# Minibinder variants against YcgR

The target is the c-di-GMP-binding flagellar brake protein YcgR from Proteiniborus.

Target sequence: MVIDSLHINVGDKIQISRIENSKINHSSQVLDILNEKEYVIAGPIRRSTIVHISINSIIEITYYKENKGKFVFKAIVTEKIEKGIYKLVIKRIGDIKRIQDRNYFRLELSLKVVKRFETKENGVNTILVETCKTKDISGGGVRLFSNYKHELHDKLFLTIYIDNKELDFLGEVVRVIDSSGNEYKYEIGVKFADVISTEREIIIKYIFEQQRELRKKGLI

Starting binder: MDTEELIEVIAKTMEEEDVQMIRVGPDRVKLKAKSGKVFKYPIKPSQRERLFKELTKYFKELQAE

Structure prediction before any mutation:
């Protein structure tokens, strides 16, 4: 039997996002715990200006517990106190969920990648192979320069060339934006899927070694 | 053109034209060079699996050099 002591505590730093705009996070802090599901938090402020959050709106609260990871829950704002210190009273909706968030160090490096993508076009199997270069790399994924406009969630097979080794990864497209450069039209964010630990360790070690070399040269 | 001949012709094009992208479709192999030049080779459906395997292998070997 495992007791889950992953609840927030007074003083914990948190991030607040609105359900309707999850791209914007606001820093806050737990000021008081009224009961298991009701909390008082600092009202978010951005650039010395109050960020207004409506009563009855649903927000998402994200926080870390040391040695336990990253956690999220949804809450409804039940009170807003604007006299003195800006505060919100919130009530948690549902369960606290653990986010599998491995914050891998990410380094800007240009590496050769051969990208393979299999799809169906008009009911017919089509296979694309493209030479790409990384914009950056981490233990969890890469940004690639590419001339093929992928869609979110496209599944890719990547061969990444590190020193004299070829490392193979399955990946999923999580971001596509236009590139500002001349050689490639797009920047493709790819998270690795189904990475075995030995391949991940090789990439992380390589990134660490490259970071050390760049520091020795004063480039970072 | 038989499969062996197609592999040789396409591989030669890959080397000579600095090909960046290969597309193996139902009735053709399409190559795109970094220059923007496009090369198309008609193929039979029966040739597709072998062409994909061989051309992908060769393409990766070129990148490893």

All structures and binding changes here are computer predictions, not measurements.

Round 1. Does the binder stick better with Q to V at position 20, P to K at 26, T to S at 56 and F to V at 59? Its Q20 hydrogen-bonds to the target's E130, T131 and N147, P26 touches V124, T56 grazes V129, and F59 covers V129 through T131. (Residues numbered above 100 are always the target's.) Prediction: no, binding worsens. The variant cannot be placed reliably, so its contacts offer no explanation.

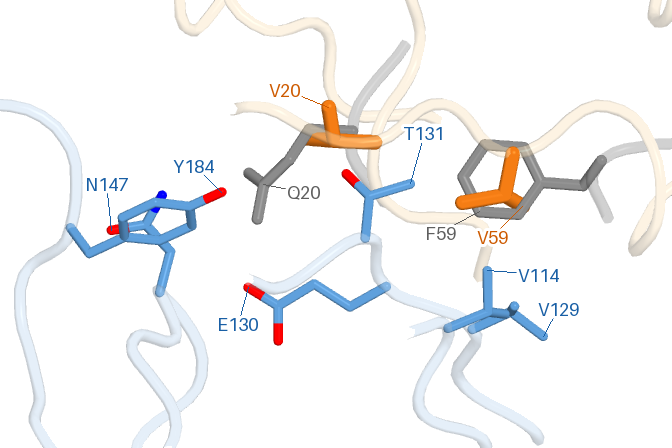
Swaps at 20 and 59 overlaid on the earlier pose, with old side chains gray, new ones orange, and target residues including E130 and T131 blue. These views use one predicted model apiece and draw its polar contacts as dashes; the text follows the consensus of the predictions, so the two can differ.

Round 2. Is I to F at position 22, with K to A at 34, R to Y at 48 and E to Q at 65, a gain or a loss? I22 pairs backbones with target V129; the others make only glancing contact. Prediction: seemingly a gain, and all four swaps carry forward. F22 keeps the pairing and adds packing against V129, while Y48 brushes N125 through I127. Better nonpolar coverage may help, though no swap is isolated.

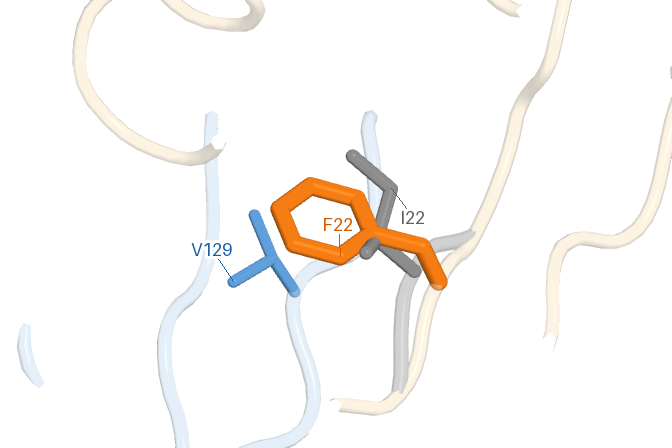
I to F at position 22, beside target V129.

Round 3. Does Q to V at position 20, with F to I at 22, Y to R at 48 and A to E at 64, outperform the best design so far? Q20 and F22 pair with target T131 and V129, Y48 skims N125 through I127, and A64 touches Y161. Prediction: no, it underperforms badly. No dependable pose emerges, though undoing two of the previous swaps may contribute.

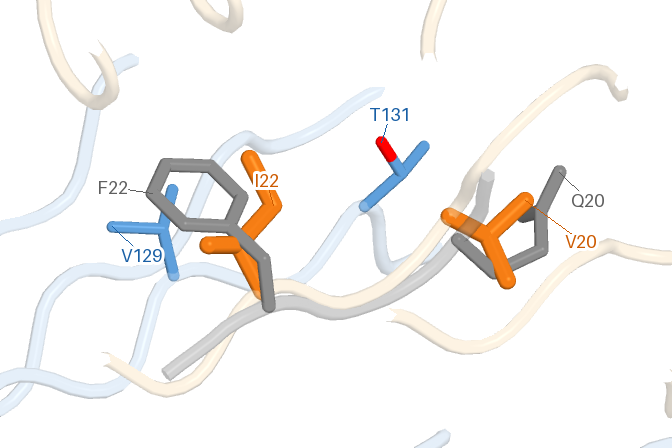
Swaps at 20 and 22, near target V129 and T131.

Round 4. How do R to K at position 23 and F to A at 52 change affinity? R23 rests against target L128, and F52 against I127. Prediction: they probably raise it greatly, and both carry forward. K23 forms a salt bridge with E121 and touches T126 and L128, while A52 still reaches I127. The charge pairing, the reduced bulk or both could be responsible.

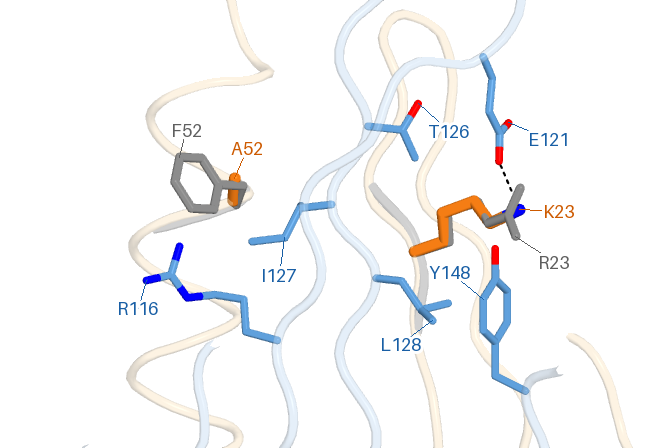
Swaps at 23 and 52, with target E121, T126, I127 and L128.

Round 5. What do F to L at position 22 and K to R at 23 do to binding? F22 lies against target V129, and K23 contacts E121, T126 and L128. Prediction: they weaken it. L22 preserves the V129 contacts, but R23 keeps only T126. The lost salt bridge is a plausible cost, suggesting that positive charge alone is not enough here.

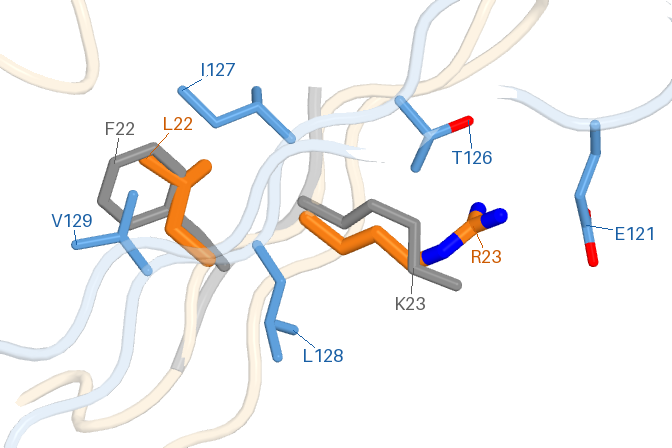
Swaps at 22 and 23, with target E121, T126 and V129.

Round 6. Does binding improve with K to L at position 23, Y to F at 48, K to R at 60 and A to L at 64? K23 pairs with target E121, Y48 touches N125 and T126, K60 meets V114, T159 and Y161, and A64 touches Y161. Prediction: no, it stays roughly level, and the swaps are dropped. L23 loses the salt bridge, but binder R28 picks up E121, R60 pairs with E166 and D168, and F48 and L64 extend their packing. Gains may offset losses.

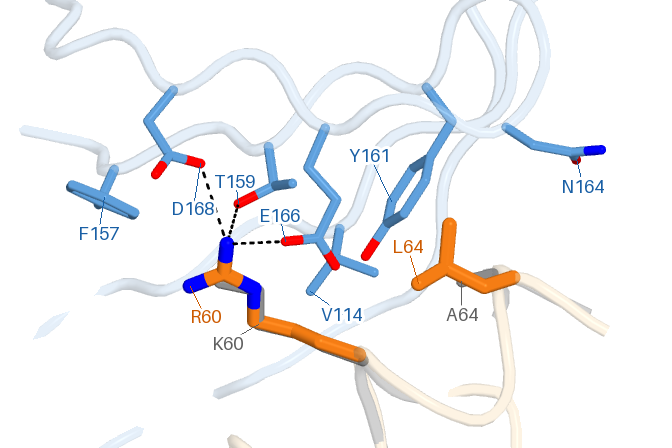
Swaps at 60 and 64, near target Y161, E166 and D168.

Round 7. Is M to L at position 21, with P to I at 26, T to D at 56 and Q to F at 65, a gain or a loss? M21 spans target L128, E130 and N147, P26 touches V124, T56 grazes R116, I127 and V129, and Q65 brushes K112. Prediction: seemingly a large loss. D56 gains a salt bridge to R116, but L21 misses N147, and binder K60 now sits near the like-charged R116. Poorer packing and repulsion may outweigh the new bridge.

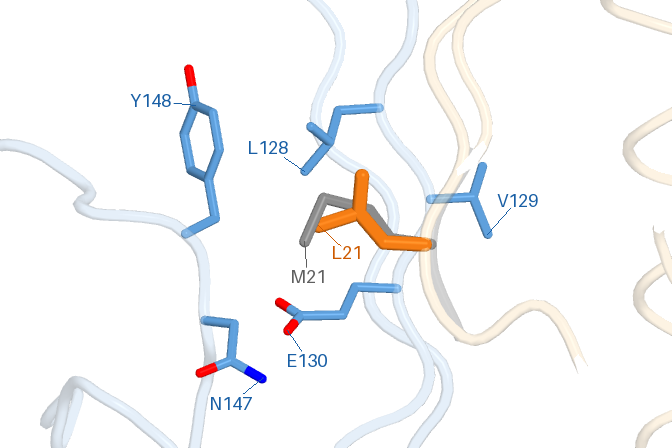
M to L at position 21, near target L128, E130 and N147.

Round 8. Do Y to M at position 48 and A to G at 52 beat the best design so far? Y48 lies against target N125 and T126, and A52 against I127. Prediction: no, they are on par, and neither is kept. M48 adds I127 to its contacts and the G52 backbone hydrogen-bonds to R116, so an aromatic ring at 48 seems dispensable.

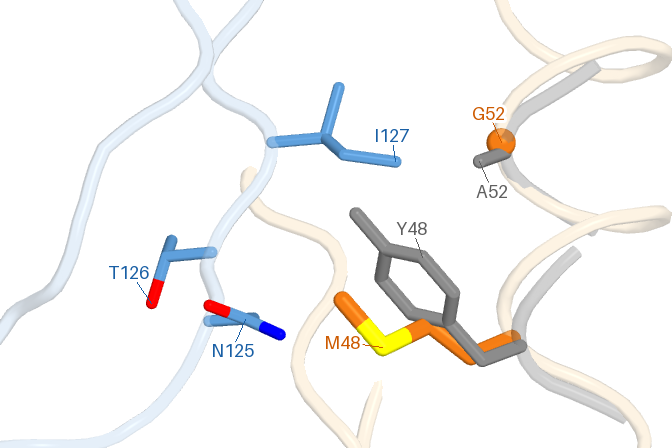
Swaps at 48 and 52, beside target N125, T126 and I127.

Round 9. How do Q to A at position 20 and P to G at 26 affect affinity? Q20 pairs with and leans against target T131, while P26 touches V124. Prediction: they probably leave it unchanged, and neither is adopted. A20 retains the backbone pairing and G26 only skims V124 and N125, suggesting that the original side chains contribute little.

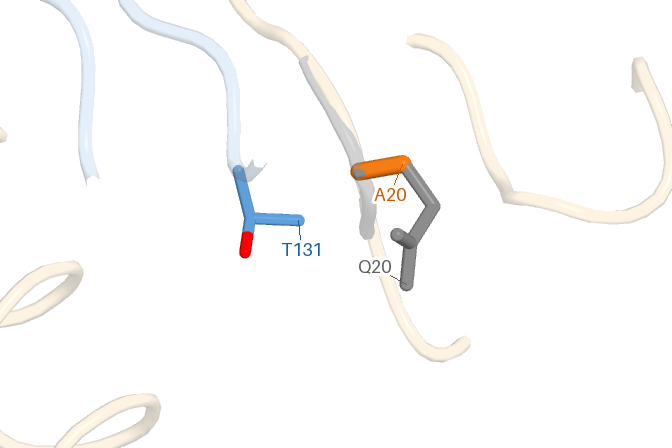
Q to A at position 20, beside target T131.

Round 10. What happens with M to H at position 21, Y to M at 48, T to V at 56 and Q to Y at 65? M21 covers target L128, E130 and N147, Y48 meets N125 and T126, and the others touch lightly. Prediction: binding weakens. H21 keeps only E130, V56 meets R116, and Y65 has no stable partner. Since M48 is tolerated in round 8, lost methionine packing at 21 is a likelier cause.

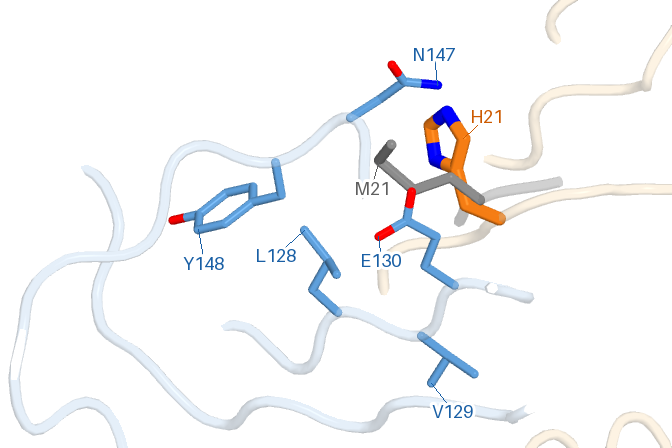
M to H at position 21, near target L128, E130 and N147.

Round 11. Does the binder hold tighter with F to L at position 22, K to R at 23, G to D at 25 and K to R at 60? F22 contacts target V129, K23 pairs with E121, G25 skims N125 and T126, and K60 meets V114, T159 and Y161. Prediction: no, binding is far worse. D25 hydrogen-bonds to T126, and R60 trades V114 and Y161 for salt bridges with E166 and D168. R23 again lacks E121 and L128, and the new polar contacts apparently cannot compensate.

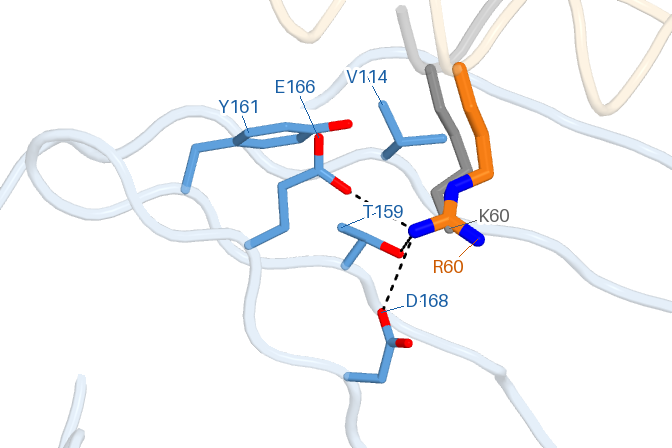
K to R at position 60, near target T159, E166 and D168.

Round 12. Are Y to K at position 48 and K to L at 60 a gain or a loss? Y48 touches target N125 and T126, and K60's contacts include a hydrogen bond to T159. Prediction: seemingly a loss. K48 only grazes N125, while L60 keeps its packing but has no polar tip for T159. Either change could explain the decline.

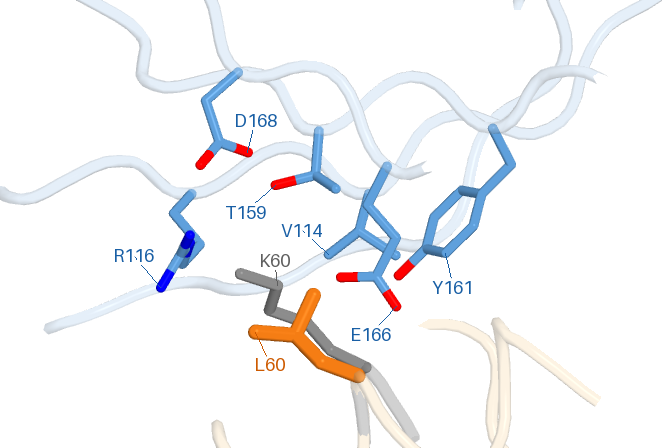
K to L at position 60, near target V114, T159 and Y161.

Round 13. Does Q to V at position 20, with K to S at 44, Y to R at 48 and T to S at 56, outperform the best design so far? Q20 meets target T131, Y48 meets N125 and T126, T56 touches lightly, and K44 has no lasting contact. Prediction: no, it underperforms. V20 keeps only the backbone pairing, like the tolerated A20, and both serines add little. R48 shifts to V124, which may be the costlier change.

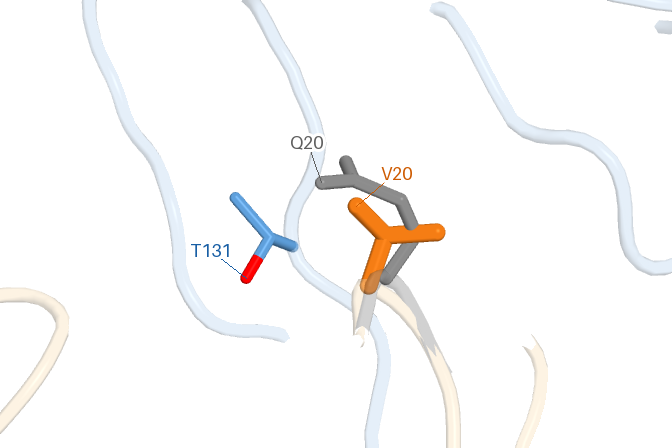
Q to V at position 20, beside target T131.

Round 14. How does affinity respond to F to K at position 22, K to R at 23, Y to R at 48 and F to I at 59? Both phenylalanines cover target V129, with F59 also reaching V114, E130 and T131; K23 pairs with E121, and Y48 touches N125 and T126. Prediction: it probably falls sharply. Without a trustworthy pose, disruption of the nonpolar packing around V129 is only a guess.

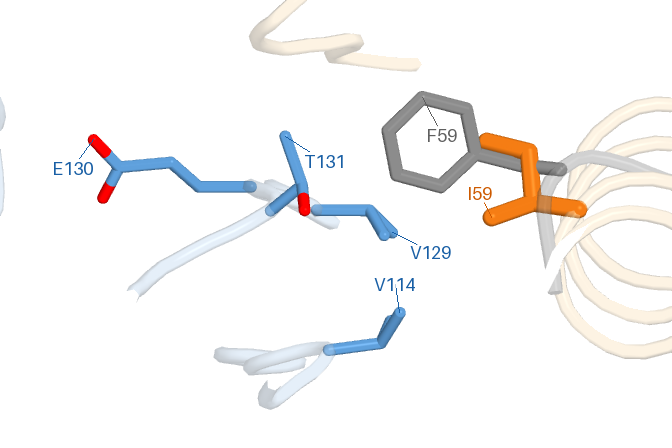
F to I at position 59, overlaid on the earlier pose near target V114 and V129.

Round 15. What do Q to K at position 20, Y to R at 48, K to L at 60 and Q to R at 63 do to binding? Q20 meets target T131, Y48 touches N125 and T126, K60 bonds to T159, and Q63 contacts K112, V114, T131 and Y161. Prediction: they weaken it. K20 holds the backbone pairing, R48 moves to V124, and L60 retains only V114. Positions 60, 63 and 64 all lose Y161, which may loosen the helix end.

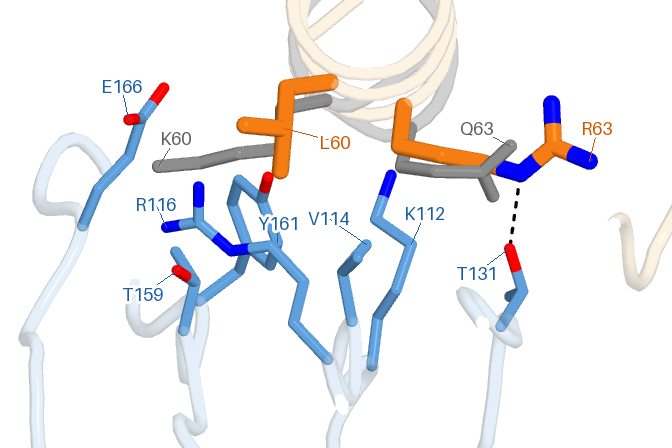
Swaps at 60 and 63, near target V114, T159 and Y161.

The best design overall comes from round 4 and is predicted to bind far better than the start. It carries F22, K23, A34, Y48, A52 and Q65.

Final binder: MDTEELIEVIAKTMEEEDVQMFKVGPDRVKLKAASGKVFKYPIKPSQYERLAKELTKYFKELQAQ

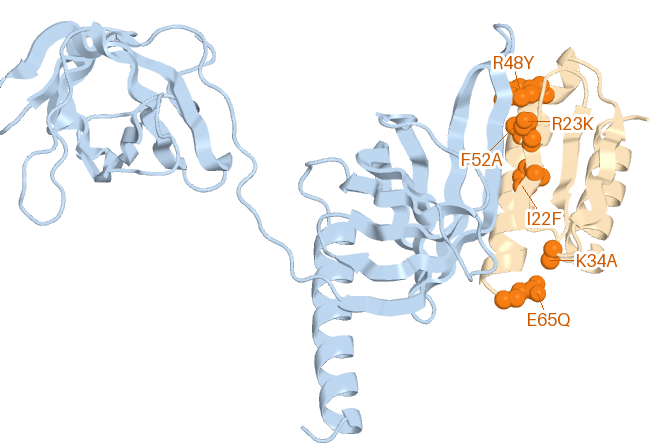
The final complex, with the target pale blue, the binder pale orange, and side chains that differ from the start as orange spheres.

The predictions favor a binder strand whose backbone at 20, 22 and 24 pairs with target T131, V129 and I127. Along it they prefer a long, flexible methionine at 21, phenylalanine at 22, and lysine at 23 to reach E121. Leucine at 23 is tolerated in a variant with other salt bridges, and position 20 can shrink to alanine.

On the binder's helix, the favored pattern is a sizeable uncharged residue at 48 (Y, F or M), a small one at 52, and phenylalanine at 59 over target V114 and V129. K60 and Q63 supply both packing and hydrogen bonds, and join A64 in contacting Y161.

The predictions disfavor positive charge at 48, leucine or histidine at 21, leucine at 22 combined with arginine at 23, valine at 20, smaller residues at 59 and leucine at 60. All these swaps come in combinations, so individual blame is uncertain. Extra salt bridges bring no predicted gain in variants that also give up existing contacts.